Designing an antibody against an Hpt domain protein

The target is an Hpt domain-containing protein from Aureimonas ureilytica: MKMSSCSQDLPVFDRTILLTNCGGDETLVGEIEGLLLAQLSVARRSLREVAPDERMGIAHALKGTARSCGALRLGDLAARLEGEPEAEENVASVTEAILSLEETLRADLACVTGAG

The starting binder is an antibody Fv, numbered sequentially along each chain: VH: QVQLPESGPRLVKPSETLSLTCSVSGESITSSEYLWTWIRQHPGKGLEWIGNILDGRIISYSPSLKTRLTISIDTSKNQFYLRLNSATAADTAVYYCARISLALSVLSSSDDDMDVWGQGTTVTVSS VL: DIVMTQSPLSLPVTPGEPASISCRSSQSFYFANFKSNIDWYLQKPGQSPQLLIYLVSNRASGVPDRFSGSGSGTYFTLKISRVEAEDVGVYYCMQLSFRTVTFGQGTKVEIK

Predicted structure:
């Protein structure tokens, strides 16, 4: 695997950031994770379909949401896409980060909502 | 086009299990953008949420029904199911399945992302 | 548990006049780019509910521009600028909170 830029050093999902931003409320964490999962699916599909000038808006929204939820790797890659929306490698990097985050969120949601 | 016909027995005897099937066409029920949802409406009353499935595996139940309620899925048939045990006359209603968008975003909305409801099926719980 | 309260529950209207329906949620929701996800439905007599407004203020496909939604926090409004006879039925607000769905009680709109 080729090392990309410093984004590889950032966590896919720092749950502590999300929990802190939810005031320690585990139920709210699960609620936000569910909304994030749905938004990531829409963003992944949209990034494949839209022209570069529309990518900037998607990237801007992803950046803010990802950072607030503790998805620091996606947040950094979304910032790069926002700055260079025509670069197809930035779309590919954001798409990969979304897939990694989706996998992590699904695992956490299964624990939170009743792995019993 | 996404379609969600409901099917199952229209008459259920008290104490028996009310069982319904939602057959989904036009989209996978494992899609993470949507809640695959059961809703009912008692005669002359408003809409009542029963429960739903997120991402083909994460199930939520209405607190008032959860002790009697099972929602399940068969991904190979693209169907999800409602099972309500110990039926009473109070369970008489029109039952709908629906695809409800979990979090619509104005970033990339289309007609295909809109909520979709089945036509509804009336279930009567009577002796 | 979220409670959605609609007002009024019955709304007799005269065609051509404006109408307004309100919906109050027991909880507001804001987090990053996430905000209250309030939808409005119309159920015409004998039909399944149909989506009118999603995400507070966006009209669903095919919905006439006489319908508009607005609101924030815990208070939301559906307005019909000029009621037509085909607008009769029961209007529901719906809050989507992640994995749960909460409906208001419904507002019956009918011609007086």

All structures and binding effects here are computed predictions, and none come from measurements.

Is a design with heavy-chain I58L, light-chain F29L and light-chain R99H a better binder than the starting baseline? No, it is predicted to be far poorer. In the baseline, heavy-chain I58 rests against target L109, light-chain F29 against target L35, and light-chain R99 hydrogen bonds to the backbone of target G30. The mutations reshape one side chain and shorten the others, but the design has no reliable pose to show which change matters. The baseline stays.

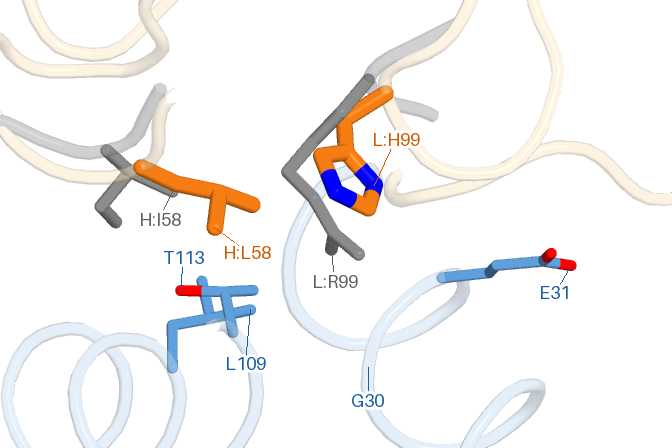
Light-chain R99H and heavy-chain I58L on the baseline's pose near target G30 and L109, with old side chains gray, new ones orange and target residues blue. Here and below, any dashes link polar atoms that lie close in one sampled model; the text follows the consensus of the predictions, so the two can differ.

Tighter or looser binding after heavy-chain D55L, heavy-chain I58N and light-chain F98Y? Looser, by prediction, so all three are dropped. Leucine cannot make the salt bridge between heavy-chain D55 and target R106, and asparagine puts a polar group beside target L109. Tyrosine adds a hydroxyl to a ring lying against target L28, E31, I32 and L35. Any of these could cost something, and the model settles on no clear pose.

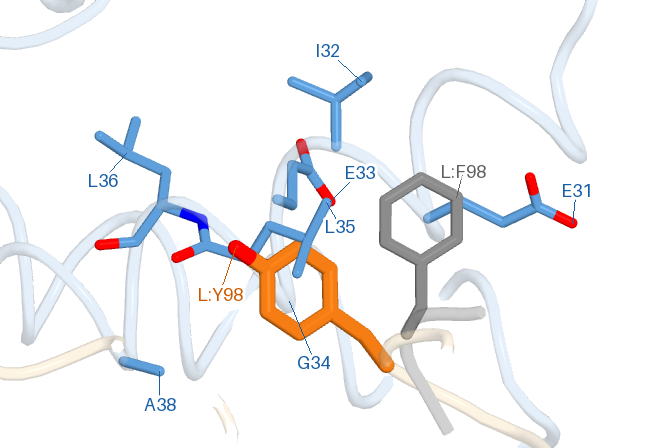
Light-chain F98Y on the baseline's pose near target E31, I32 and L35.

Up, down or flat: how do heavy-chain S108K, light-chain A32L and light-chain F34L affect binding? Predicted binding goes far down. Heavy-chain S108 only grazes target V42 and S46, as light-chain A32 does target T65 and S68, and larger residues may not fit there. Light-chain F34 nestles among target I32, L35, L36, Q39 and T65, a space leucine may fill less well. The pose is uncertain and the effects cannot be separated.

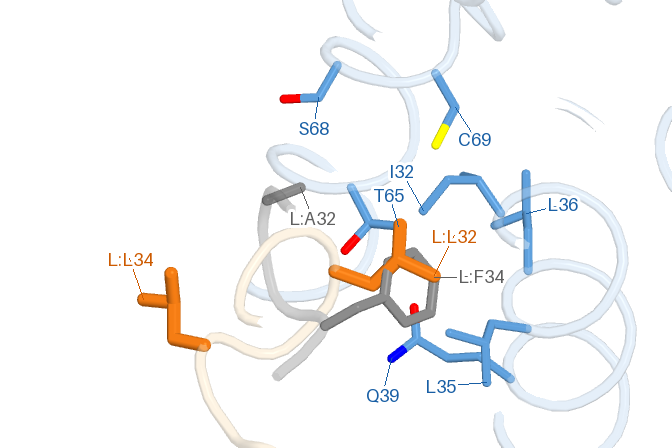
Light-chain F34L and A32L on the baseline's pose near target L35, T65 and S68.

Do heavy-chain S32G, heavy-chain D55Y and light-chain F31Y make a better binder? No, the prediction is a poorer one, without a dependable pose. Glycine removes the side chain next to target L37, and the salt bridge to target R106 again loses its acid. Light-chain F31 sits against target L18, N21, C22, I32 and S68, where an added hydroxyl might lack room. The baseline is unchanged.

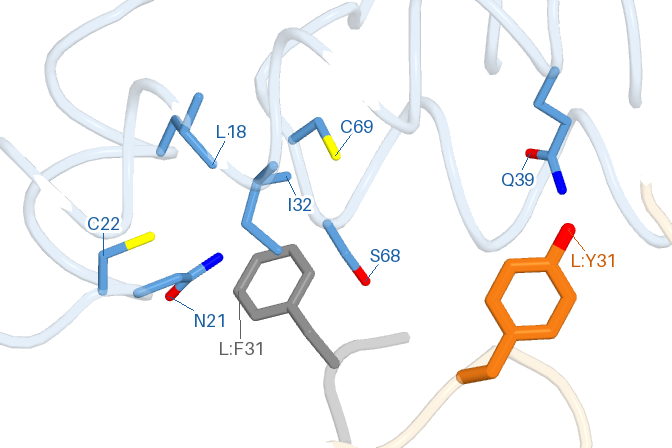
Light-chain F31Y on the baseline's pose near target L18, N21, C22 and I32.

Is binding tighter or looser with light-chain S97Y? Much looser, the model predicts. This CDR-L3 serine has no lasting contact with the target, and the tyrosine design cannot be placed reliably, so contacts do not explain the drop. A rigid, bulky ring may crowd the loop.

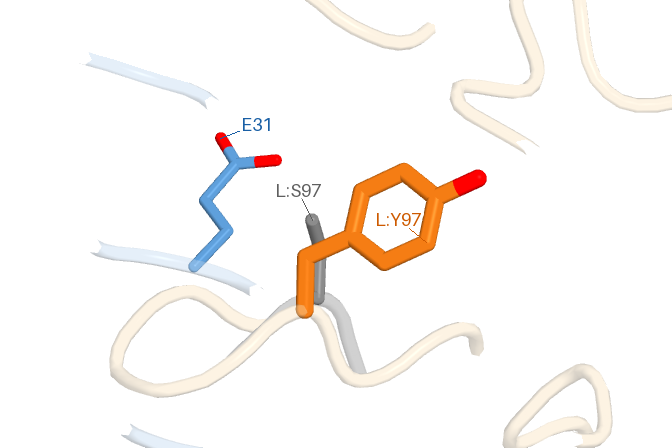
Light-chain S97Y near target E31.

Does light-chain S97R send binding up, down or leave it flat? Up, in the prediction, and this becomes the baseline. Where serine had no steady partner, arginine forms a salt bridge with target E31. Its positive charge and flexible reach probably suit this spot in a way tyrosine does not. The neighbours adjust too: light-chain F29 picks up target L28, light-chain F98 trades that residue for target G30 and G34, and light-chain R99 loses its hydrogen bond.

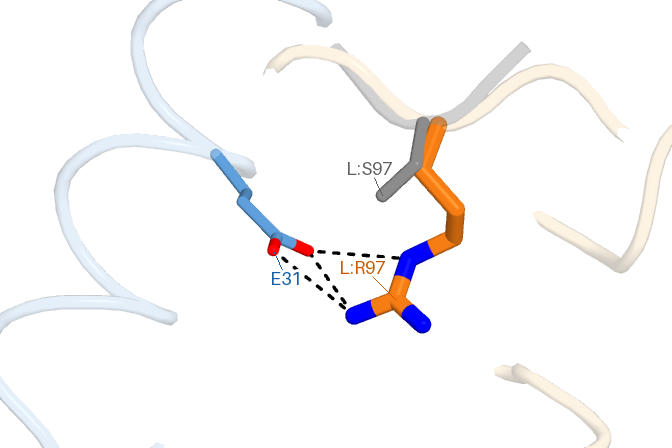
Light-chain S97R near target E31.

Is the heavy-chain S60P design a better binder than this baseline? No, it is expected to be far poorer, and its pose is unresolved. The CDR-H2 serine makes no regular contact with the target. Proline restricts the backbone and removes an amide hydrogen, so it may distort the antibody itself.

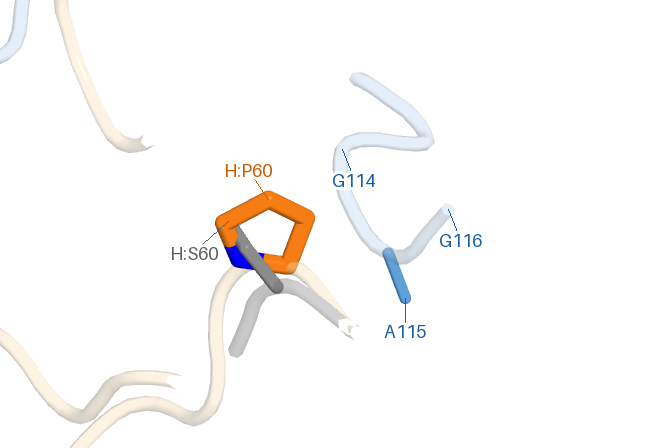
Heavy-chain S60P on the baseline's pose near target G114, A115 and G116.

Tighter or looser after light-chain F34T? Far looser, as modelled, with no trustworthy pose. In the baseline this CDR-L1 ring presses against target I32, L35, Q39 and T65. Small, polar threonine probably leaves much of that surface uncovered. Because the mutation comes alone, it gives more direct support for a large nonpolar residue here than the earlier leucine design does.

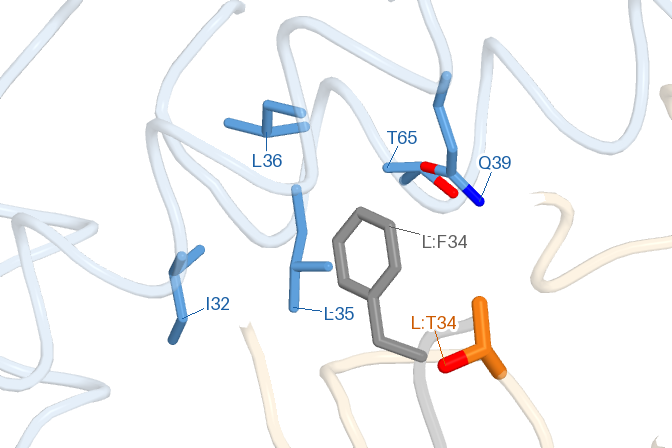
Light-chain F34T near target I32, L35, Q39 and T65.

Up, down or flat for heavy-chain L102W? Sharply down, by prediction. The CDR-H3 leucine lies against A38 on a target helix, and the tryptophan design finds no convincing pose. The likeliest reading is that leucine already fills the gap and a double ring is too large for it.

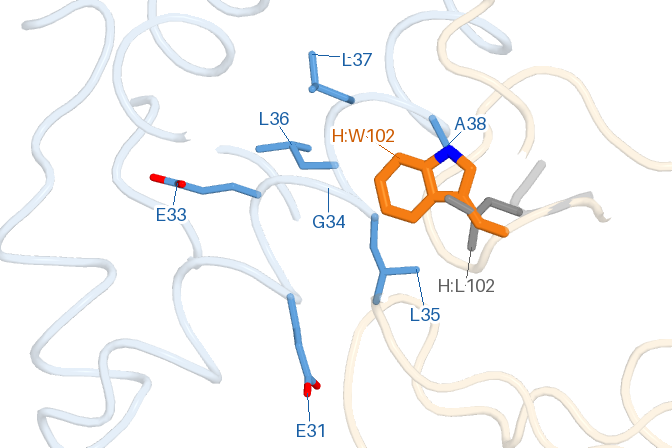
Heavy-chain L102W on the baseline's pose near target G34, L37 and A38.

Would heavy-chain L107I, light-chain R97S and light-chain R99F give a better binder? No, a much poorer one is predicted. Heavy-chain L107 fits against target V42, A43 and I58, and isoleucine branches closer to the backbone. Light-chain R99 has no steady contact in this baseline, while restoring serine at light-chain position 97 gives up the salt bridge to target E31. That reversal plausibly contributes, but with no firm pose the blame cannot be divided.

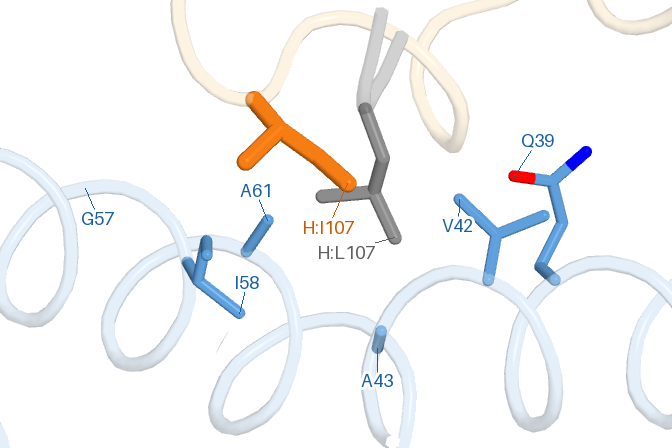
Heavy-chain L107I near target V42, A43 and I58.

Is binding tighter or looser with heavy-chain L102I, light-chain F31T and light-chain N33Y? The model expects it to be much looser and offers no secure pose. The mutations alter the shape that meets target A38, remove the ring against target L18, N21, C22 and I32, and replace the asparagine that hydrogen bonds to target T65. Each disturbs an existing contact, and none is kept.

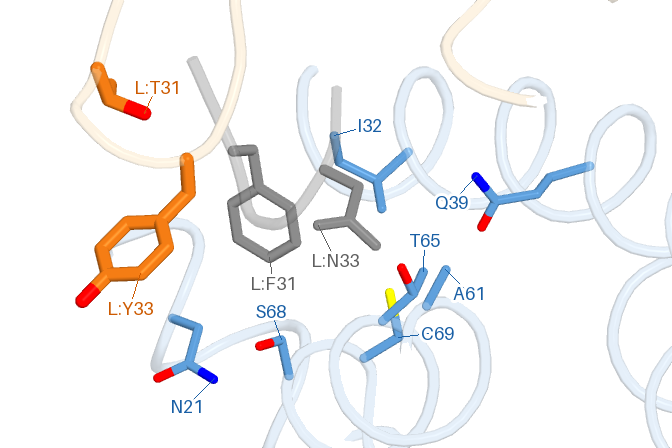
Light-chain F31T and N33Y on the baseline's pose near target N21, I32 and T65.

Which way does heavy-chain L54F move binding: up, down or flat? Far up, by prediction, making it the new baseline. The CDR-H2 leucine only brushes target G34, whereas phenylalanine lies against both target G34 and L37. Glycine has no side chain, so it probably leaves a shallow spot on the helix that a flat ring can cover. Heavy-chain S32 loses its own contact with target L37, apparently an affordable trade.

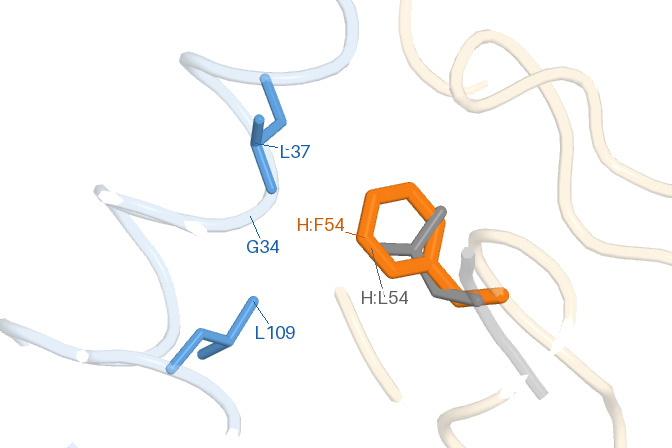
Heavy-chain L54F near target G34, L37 and L109.

Is a design with heavy-chain S31N, heavy-chain M114E and light-chain S36A a better binder? Yes, it is predicted to be better, and all three carry forward. None of the old residues holds a steady contact, and of the new ones only the asparagine skims the target, at S41. Elsewhere, light-chain F34 gains target C69, light-chain R97 adds packing against target E31, and light-chain F98 exchanges target G34 for T27. Heavy-chain L107 leaves target A43, and light-chain F29 leaves target L35. The benefit may be indirect, and no single mutation can be credited.

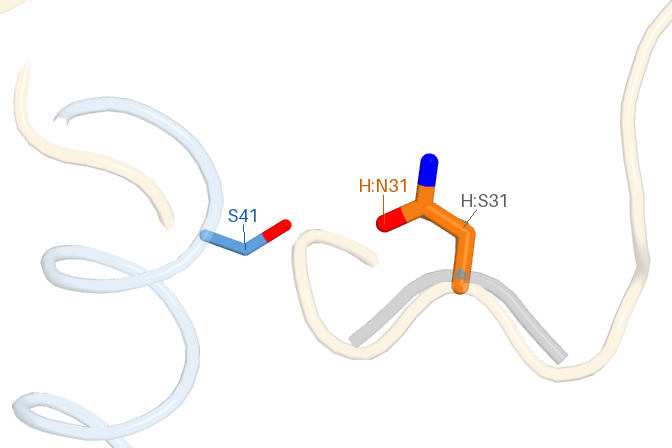
Heavy-chain S31N near target S41.

Tighter or looser after heavy-chain I59T? Looser, the model says, so the baseline stands. Neither residue keeps contact with the target. Heavy-chain L107 gains target V42 and light-chain F29 gains target L28 and L35, but light-chain F34 loses target C69, and light-chain F98 loses target T27 and a backbone hydrogen bond to target E31. Isoleucine may help support CDR-H2, though the contacts do not establish that.

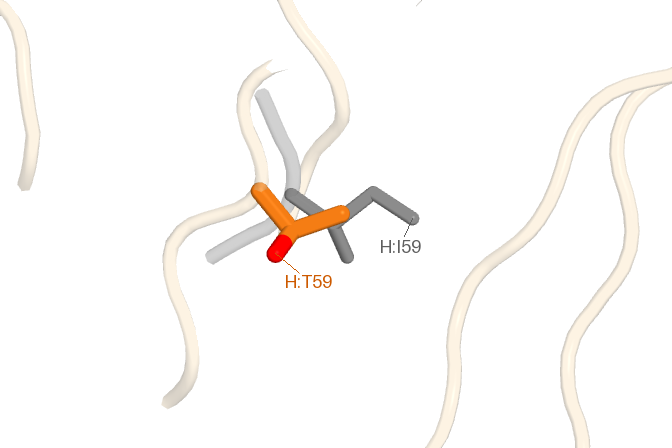
Heavy-chain I59T, with no target residue close enough to draw.

The best design overall carries heavy-chain S31N, L54F and M114E with light-chain S36A and S97R. It has a confidently modelled interface and is predicted to bind far better than the start.

Its sequence is: VH: QVQLPESGPRLVKPSETLSLTCSVSGESITNSEYLWTWIRQHPGKGLEWIGNIFDGRIISYSPSLKTRLTISIDTSKNQFYLRLNSATAADTAVYYCARISLALSVLSSSDDDEDVWGQGTTVTVSS VL: DIVMTQSPLSLPVTPGEPASISCRSSQSFYFANFKANIDWYLQKPGQSPQLLIYLVSNRASGVPDRFSGSGSGTYFTLKISRVEAEDVGVYYCMQLRFRTVTFGQGTKVEIK

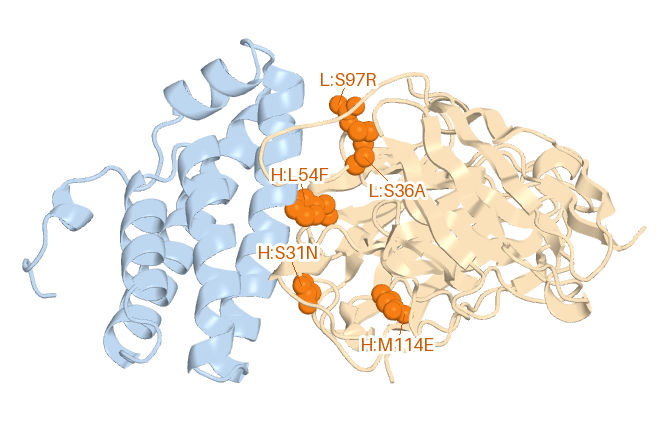
The final complex, with the target pale blue, the binder pale orange and the mutated side chains as orange spheres.

The predictions favor a binder that covers this target's helical surface with well-fitted nonpolar side chains. Single mutations support phenylalanine at heavy-chain 54 over target G34 and L37, phenylalanine at light-chain 34 against target L35 and T65, and leucine over tryptophan at heavy-chain 102 by target A38. Light-chain F29, F31 and F98 and heavy-chain I58 and L107 also provide packing, though they are changed only in combinations.

Around that packing, the predictions favor complementary charges. The clearest case is arginine at light-chain 97 facing target E31. The best design also pairs heavy-chain E33 and D113 with target R45, pairs heavy-chain D55 with target R106, and keeps a hydrogen bond from light-chain N33 to target T65.

They argue against shrinking light-chain F34, putting a bulky ring at heavy-chain 102 or light-chain 97, and using proline at heavy-chain 60 or threonine at heavy-chain 59. Those last two show that a position can matter to predicted binding without steadily touching the target.